Mutational analysis of a minibinder against a bacterial VOC domain protein

The surface covered by the binder lay on a bacterial VOC domain-containing protein, where a helix runs beside a strand and its adjoining loop. The binder, 91 residues long, met it with a three-stranded sheet.

Target sequence: MNQHGKLNYVEFAAKDLESTKAFFSKVFGWSFVDYGPEYAAFSNEGLDGGFFKAELSSRTENGGALLIFYSSDIEATLEKVVKNGGHIIRPIFEFPGGCRFHFTEPSGNEFAVWSEARA

Starting binder sequence: QKKKLKKKIKKLVKKMLKYAELEAGVTINPSDLGDVTQLFYQERKSGKNTTYRLIFDVKGKTVLARFDAKHAKKIKKLAKKAQKIIKKLKQ

Predicted starting complex, target first:
């Protein structure tokens, strides 16, 4: 549901659109709608968004925004990321609110996964 | 020279993998072990259990290797040495 003044949509470049779609589908269960050969949209994954084909990638080292997934089993998610063509760029680390790791998906865009602190 | 540094990385990674297990179905050509571009040593507690692993990139792929606690001290020292050399290669 669109709500006035709320963050509503996010876009990323993806140089390898098919590999990016496969990654998010296999790791996070995302579904995509293609709008031609150079754009794939996703919805109802916490935010709506899309990937457009371009030779660019989002990295925090270059000022890109960091989008962060939640996981109830961060270790299993890390293994799934690695198994499906992701690259770990920061292994799991602790912070007062929980733990987190950073990865890049096959097109090179950086994301993170966080979980609550473990007892 | 960079070729010398890659030989040192290969030797260190081979020694670490002597005591570690790769994930099922994962194989690495030993000649590629000089081309490790990133390596992390990690131990994480979960309840009463501690998981010990290496996370490293070789030839464009990330690989996980697990090892027993009894090897952790040795592998940690080797990993620190490898990480320093990898950092030099990036300069």
């Amino acid at each position: 549901m669109n709500q006035h003044g709320k963050l509503n949509y996010v876009e990323f470049a993806a140089k390898d659109l098919e590999s990016t779609k496969a990654f998010f589908s296999k790791v996070f269960g995302w579904s995509f709608v293609d709008y031609g050969p150079e754009y794939a949209a996703f919805s109802n994954e916490g935010l709506d968004g899309g990937f457009f084909k371009a030779e660019l990638s989002s990295r925090t080292e270059n000022g890109g925004a960091l989008l962060i997934f939640y996981s109830s089993d961060i270790e299993a998610t890390l293994e799934k990321v690695v198994k499906n063509g992701g690259h770990i760029i920061r292994p799991i680390f602790e912070f007062p609110g929980g733990c987190r790791f950073h990865f890049t998906e096959p097109s090179g865009n950086e994301f993170a996964v966080w979980s609550e602190a473990r007892a | 020279q960079k070729k010398k540094l890659k030989k040192k990385i290969k030797k260190l990674v081979k020694k670490m993998l002597k005591y570690a297990e790769l994930e099922a179905g994962v194989t690495i050509n030993p000649s590629d072990l000089g081309d490790v571009t990133q390596l992390f040593y990690q131990e994480r507690k979960s309840g009463k259990n501690t998981t010990y692993r290496l996370i490293f990139d070789v030839k464009g792929k990330t690989v996980l290797a697990r090892f027993d606690a009894k090897h952790a001290k040795k592998i940690k020292k080797l990993a620190k040495k490898a990480q320093k050399i990898i950092k030099k290669l990036k300069q």

The target helix offered hydrophobic Leu78 and Val82 among charged Glu75, Glu79 and Lys83. Beside it ran His87, Ile88 and Ile89, then Pro91, Ile92 and Glu94, with Asp73 and Arg118 at the edge. Throughout, residues numbered above 70 belong to the target and the rest to the binder. All structures were modeled, and every effect on binding is a prediction rather than a measurement. Each variant was made from, and compared with, the current lead, initially the starting design.

1. L22I altered a binder loop residue with no stable target contact, and R44Y replaced a first-strand arginine that lay against Glu75 and Ile92 and formed salt bridges with Glu75 and Glu94. Predicted affinity was essentially unchanged, and neither mutation was kept. Ile22 stayed off the interface, while Tyr44 rested on Glu75, Ile92 and Cys99, perhaps offsetting the lost salt bridges with ring packing.

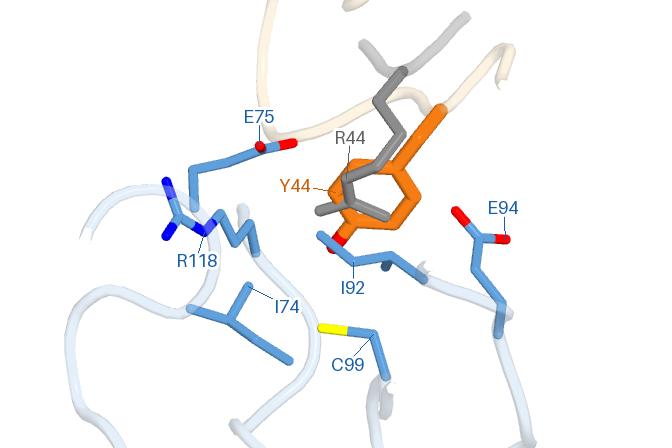
R44Y near target Glu75, Ile92, Glu94 and Cys99, with the old side chain gray, the new one orange and target residues blue. In every panel, a dashed line is a polar contact in that particular model; the discussion ignores those that don't recur across predictions.

2. E23L and A24E changed neighboring loop residues, neither in lasting contact with the target. The variant was a better predicted binder and became the current lead. Leu23 settled against Glu79, Val82 and Lys83, whereas Glu24 only grazed Lys83. Exchanging an acid near Glu79 for a hydrophobic group covering the helix plausibly helped, although the mutations were not tested separately.

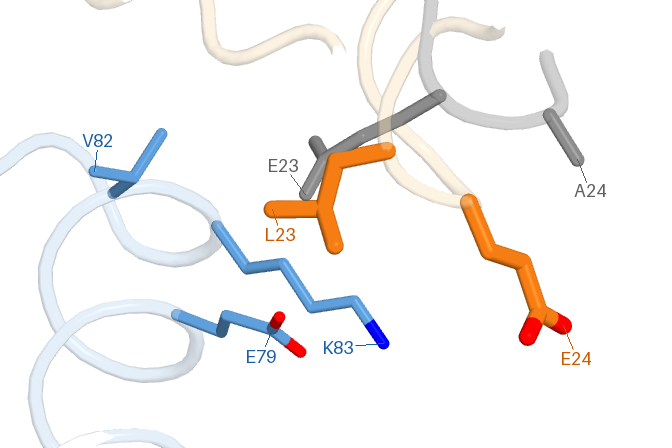
E23L and A24E beside target Glu79, Val82 and Lys83.

3. L23I changed that helix contact, and Q42E replaced a first-strand glutamine that touched Pro91 and hydrogen-bonded to the Ile92 backbone. This pair came out far behind in the prediction and was discarded. Ile23 reached only Glu79, and Glu42 kept the hydrogen bond but left Pro91. Isoleucine's earlier branching may have fitted the helix poorly, or the added charge may have been unwelcome on an acidic surface.

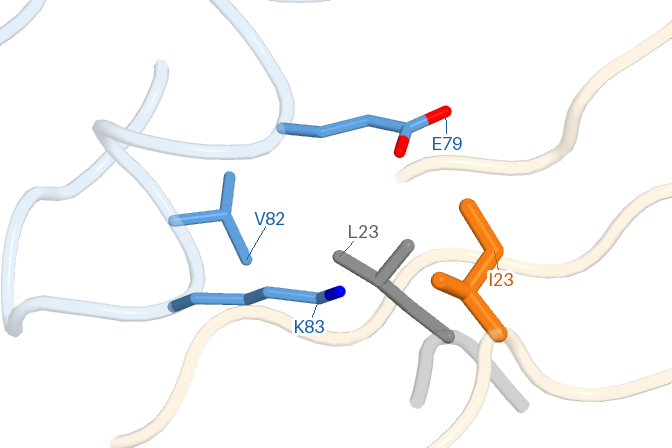
L23I beside target Glu79, Val82 and Lys83.

4. V26Q, N49K and V58T altered residues without persistent target contacts, and D57N replaced a second-strand aspartate that brushed His87. Predicted affinity increased, and all four entered the current lead. Asn57 hydrogen-bonded to the Ile88 backbone, as binder Gln38 ceased to, and Arg53 gained Leu78 packing and a salt bridge with Glu79. Gln26 skimmed Val82, while Lys49 and Thr58 remained uninvolved. No single mutation could be credited.

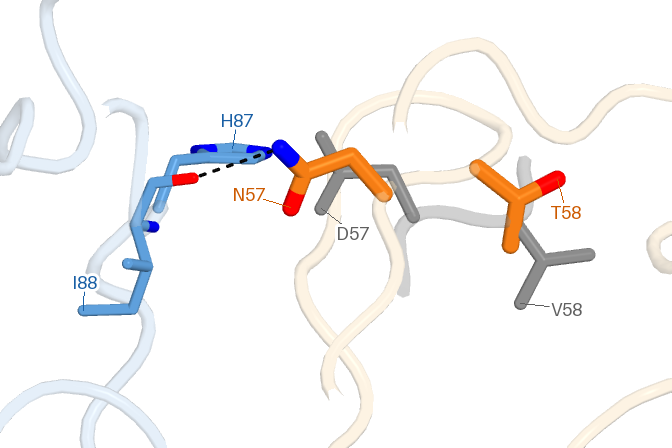
D57N and V58T near target His87 and Ile88.

5. Q42F replaced the glutamine at Pro91 and Ile92, and I55Y a second-strand isoleucine resting on Ile88. The calculation strongly disfavored the variant, which was dropped. No reliable binding geometry emerged, so new contacts could not be assigned; two aromatic rings may have crowded the middle of the interface.

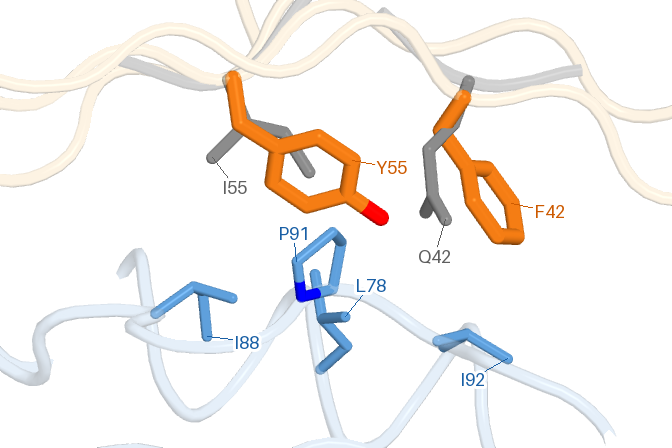
I55Y and Q42F with target Leu78, Ile88, Pro91 and Ile92.

6. Q26Y replaced the loop glutamine skimming Val82, and K45P a first-strand lysine with no regular target partner. By the model, the variant was much less likely to bind, and the current lead stood. Pro45 touched Arg118 and Tyr26 found no partner, while Leu23 lost its hold on the helix. Tyrosine may have displaced the loop, or proline, lacking a backbone NH, may have disturbed the strand.

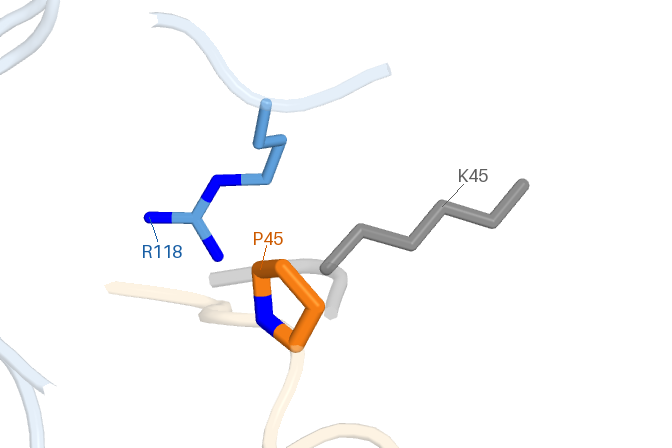
K45P beside target Arg118.

7. R44T shortened the arginine bridging Glu75 and Glu94, and N57E replaced the asparagine bonded to the Ile88 backbone. The variant came out about level in the prediction and was not adopted. Thr44 hydrogen-bonded to Glu75 and still touched Ile92, and Glu57 bonded to His87. These substitute interactions apparently sufficed, suggesting that neither original side chain was indispensable here.

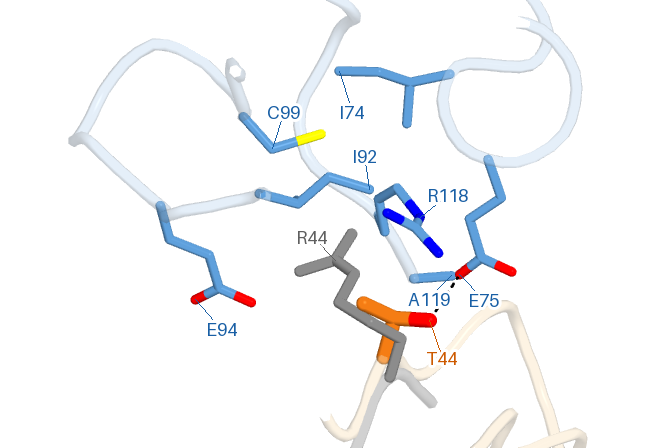
R44T with target Glu75, Ile92, Glu94 and neighboring residues.

8. Q42M replaced the glutamine at Pro91 and Ile92, S46K a first-strand serine lightly touching Arg118 and Ala119, and R53Y a second-strand arginine that lay on Leu78 and paired with Glu75 and Glu79. The calculation favored this combination, making it the current lead. Met42 spanned Leu78, Pro91 and Ile92, Lys46 formed a salt bridge with Asp73, and Tyr53 hydrogen-bonded to Glu79. Binder Phe40 also gained Ile88, and Ile55 regained Leu78. Fuller hydrophobic packing and the new ion pair probably outweighed Arg53's lost salt bridges and the closeness of Lys46 and Arg44 to the like-charged Arg118.

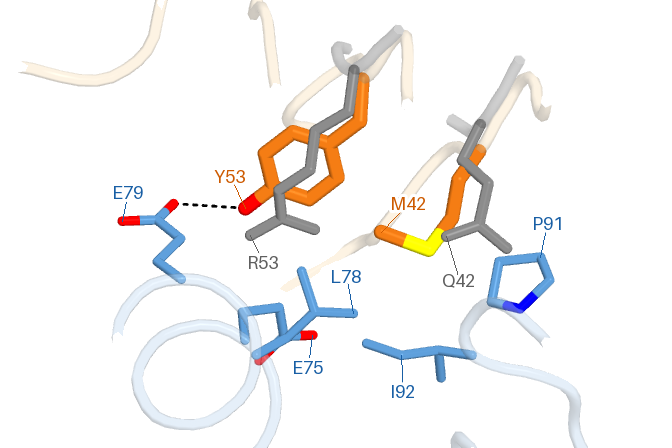
R53Y and Q42M with target Glu75, Leu78, Glu79, Pro91 and Ile92.

9. F40L replaced the first-strand ring covering Ile88, Ile89 and Pro91. N57W and T62S altered the residues bonded to the Ile88 backbone, with third-strand Thr62 also touching Val82 and Ile88. The result was a far poorer predicted binder and was set aside. Leu40 missed Ile89, Trp57 lay on His87, and Ser62 bonded to the Gly86 backbone instead. Thinner packing and lost anchoring at Ile88 could both have contributed.

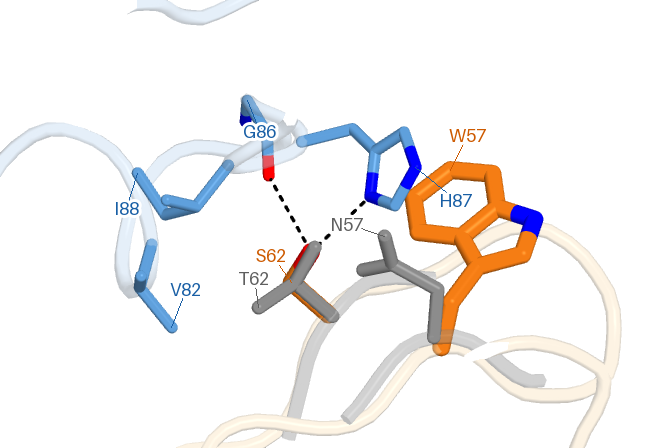
T62S and N57W near target Val82, Gly86, His87 and Ile88.

10. M42Y replaced the methionine spanning Leu78, Pro91 and Ile92, and Y53F removed the hydroxyl bonded to Glu79. Predicted affinity decreased, so neither was retained. Tyr42 bonded to Glu75 and kept Ile92 but left Leu78 and Pro91, while Phe53 lay along the helix and Phe40 lost Ile88 and Ile89. A rigid ring perhaps filled this hollow less well than flexible methionine, though the missing Glu79 bond may also have mattered.

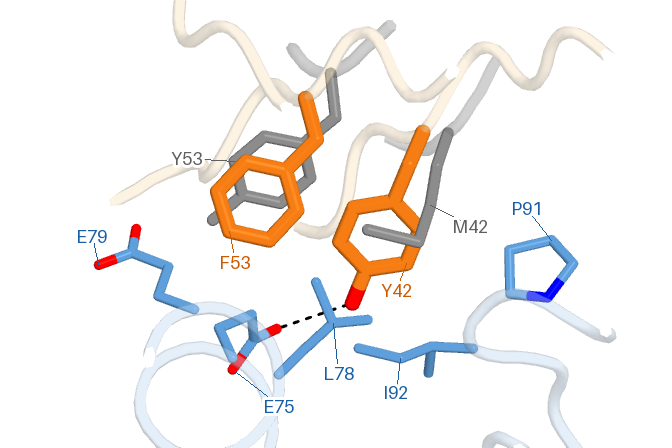
M42Y and Y53F with target Glu75, Leu78, Glu79, Pro91 and Ile92.

11. Q38E changed a first-strand residue just reaching Ile88 and Ile89, F40Q the ring covering those residues and Pro91, and Y53T the partner of Glu79. The variant fell far behind in the prediction and was abandoned. Glu38 remained marginal, Gln40 retained only Pro91, and Thr53 lost touch with the target. Polar glutamine presumably covered the isoleucines poorly, and threonine seemed too short to reach the helix.

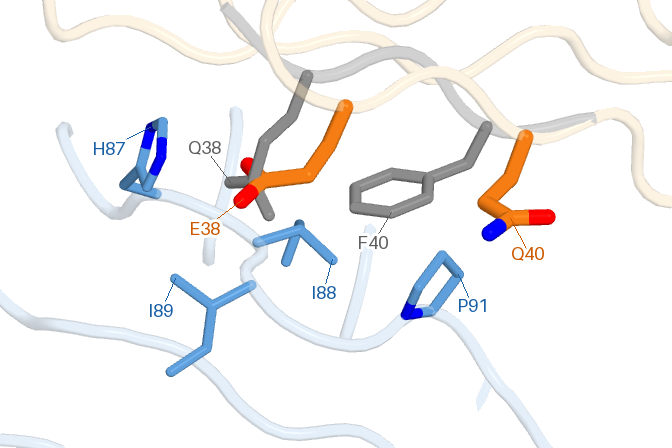
F40Q and Q38E near target His87, Ile88, Ile89 and Pro91.

12. Q26Y again replaced the glutamine near Val82, now with R44M at the arginine bridging Glu75 and Glu94. Predicted affinity dropped sharply, leaving the current lead in place. Met44 kept the packing on Glu75 and Ile92 without salt bridges. Tyr26 lay on Glu79 and Lys83, while Leu23 lost Val82 and Lys83. Since Leu23 was dislodged in both Tyr26 variants, and earlier Arg44 replacements were tolerated, the tyrosine was the likelier cause.

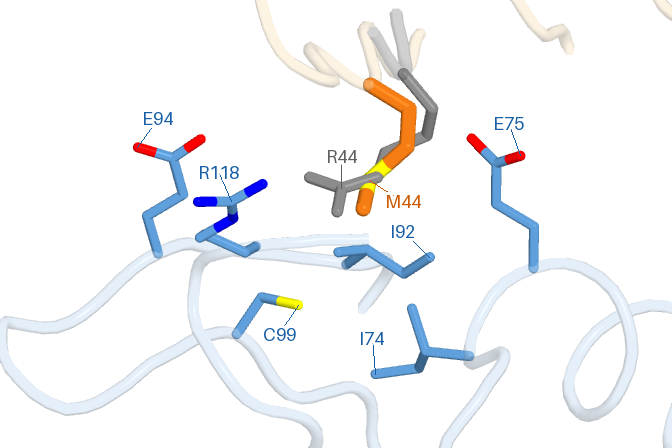
R44M with target Glu75, Ile92, Glu94 and neighboring residues.

13. R44T and K46S removed the partners of Glu75, Glu94 and Asp73, while I55K and third-strand L64F changed residues resting on Leu78 and Ile88, and on Val82, respectively. The calculation heavily disfavored the set, which was not kept. The complex could not be modeled with confidence. Placing a charged lysine against hydrophobic residues was one plausible cost among several.

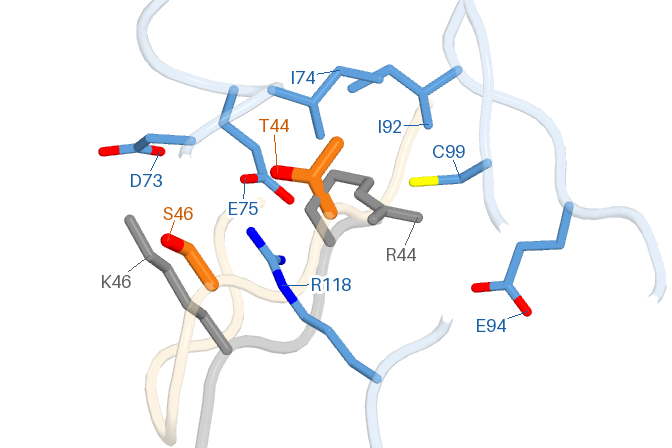
R44T and K46S, laid onto the earlier design's pose, near target Asp73, Glu75, Glu94 and Arg118.

14. F40D replaced the ring over Ile88, Ile89 and Pro91, and T62V the threonine bonded to the Ile88 backbone. Y53R and third-strand R66N changed the hydrogen-bond and salt-bridge partners of Glu79. The model rated the variant far less likely to bind, and it was discarded. Its placement was uncertain, but aspartate would suit the hydrophobic patch badly, and valine lacks threonine's hydroxyl.

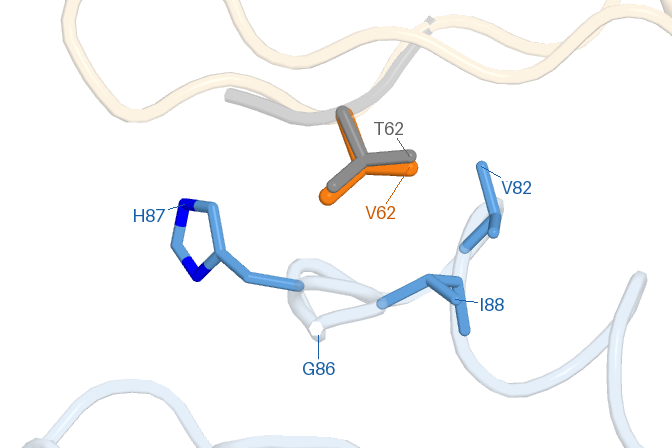
T62V, laid onto the earlier design's pose, near target Val82, Gly86, His87 and Ile88.

15. R44Y and K46Y replaced the basic residues paired with Glu75, Glu94 and Asp73, K61L a third-strand lysine grazing His87, and T62E the threonine against Val82 and Ile88. This was a much poorer predicted binder and went no further. No dependable pose was obtained. Removing three positive charges and adding an acid may have mismatched this acidic surface.

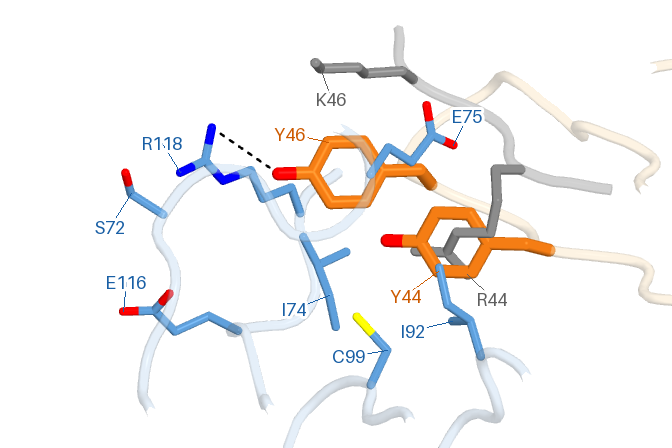
R44Y and K46Y near target Glu75, Ile92, Glu116 and Arg118.

16. R44H altered the partner of Glu75 and Glu94, and L64G removed the side chain resting on Val82. Predicted affinity fell steeply, and both were rejected. His44 hydrogen-bonded to Glu75 and kept Ile92, but Gly64 scarcely reached Val82, and both Asn57 and Thr62 lost their bonds to the Ile88 backbone. Glycine may have left a cavity and loosened the sheet.

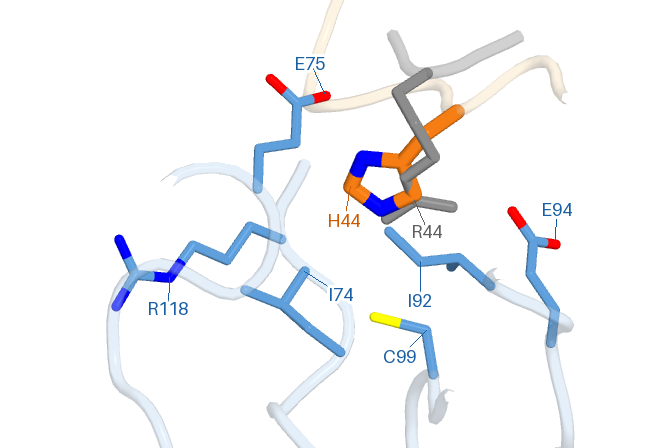
R44H with target Glu75, Ile92, Glu94 and neighboring residues.

17. F40L reduced the side chain covering Ile88, Ile89 and Pro91, and L64P replaced the leucine on Val82. The pair trailed far behind in the prediction and was not carried forward. No convincing complex formed in the model. Proline probably disrupted the third strand, although the smaller residue at position 40 may have shared the blame.

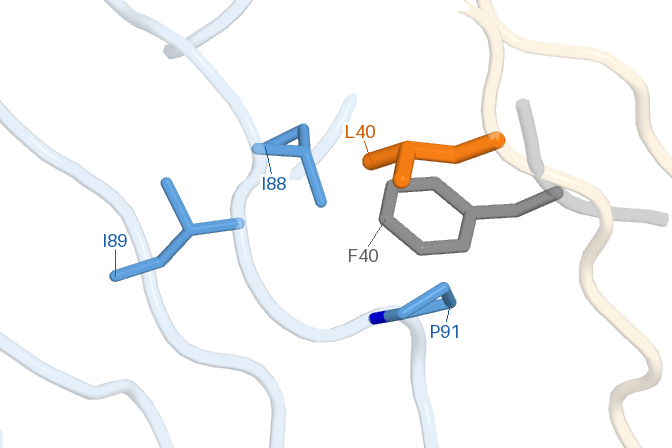
F40L beside target Ile88, Ile89 and Pro91.

18. L23P and F40A replaced the hydrophobic residues over Val82 and Ile89, respectively, while R44D and Y53E changed the partners of Glu75, Glu94 and Glu79. The variant was strongly disfavored by the calculation and was dropped. It had no well-defined position on the target, consistent with lost packing and with acids facing acids.

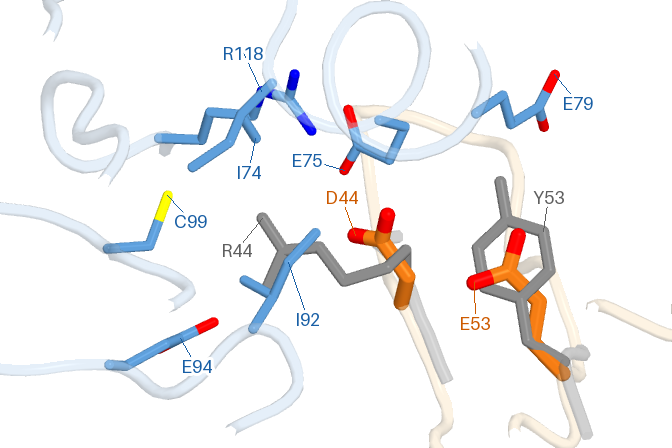
R44D and Y53E, laid onto the earlier design's pose, near target Glu75, Glu79 and Glu94.

The best design overall was variant 8, which combined E23L, A24E, V26Q, Q42M, S46K, N49K, R53Y, D57N and V58T. It was a far better predicted binder than the starting design, with a confidently modeled interface.

Final binder sequence: QKKKLKKKIKKLVKKMLKYAELLEGQTINPSDLGDVTQLFYMERKKGKKTTYYLIFNTKGKTVLARFDAKHAKKIKKLAKKAQKIIKKLKQ

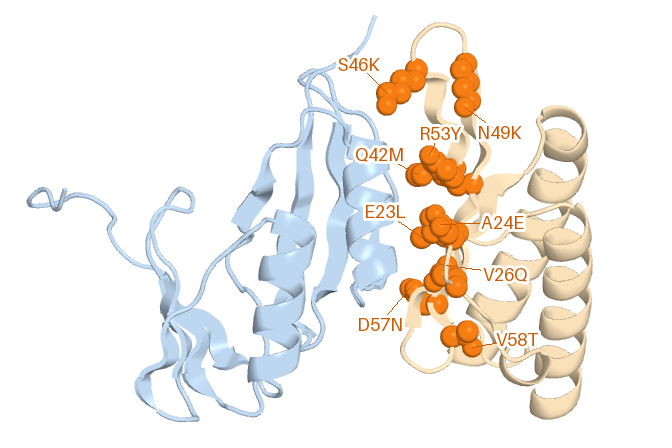
The final complex, with the target pale blue, the binder pale orange and side chains differing from the start as orange spheres.

The predictions favored a hydrophobic center ringed by polar contacts, although combined mutations left each position's contribution an inference. The center comprised binder Phe40 over target Ile88, Ile89 and Pro91, flexible Met42 among Leu78, Pro91 and Ile92, Ile55 on Leu78 and Ile88, and Leu23 and Leu64 at Val82. Around it, the favored design offered hydrogen bonds from Thr62 and Asn57 to the Ile88 backbone, from the Gly60 backbone to His87, and from Tyr53 to Glu79. Basic Arg44, Lys46 and Arg66 met the target's acids, although tyrosine or threonine at 44 and glutamate at 57 were tolerated in earlier leads. The calculations disfavored variants with smaller or polar residues at 40, aromatic rings at 26 or 42, proline or glycine in the strands, or new charges against the hydrophobic center.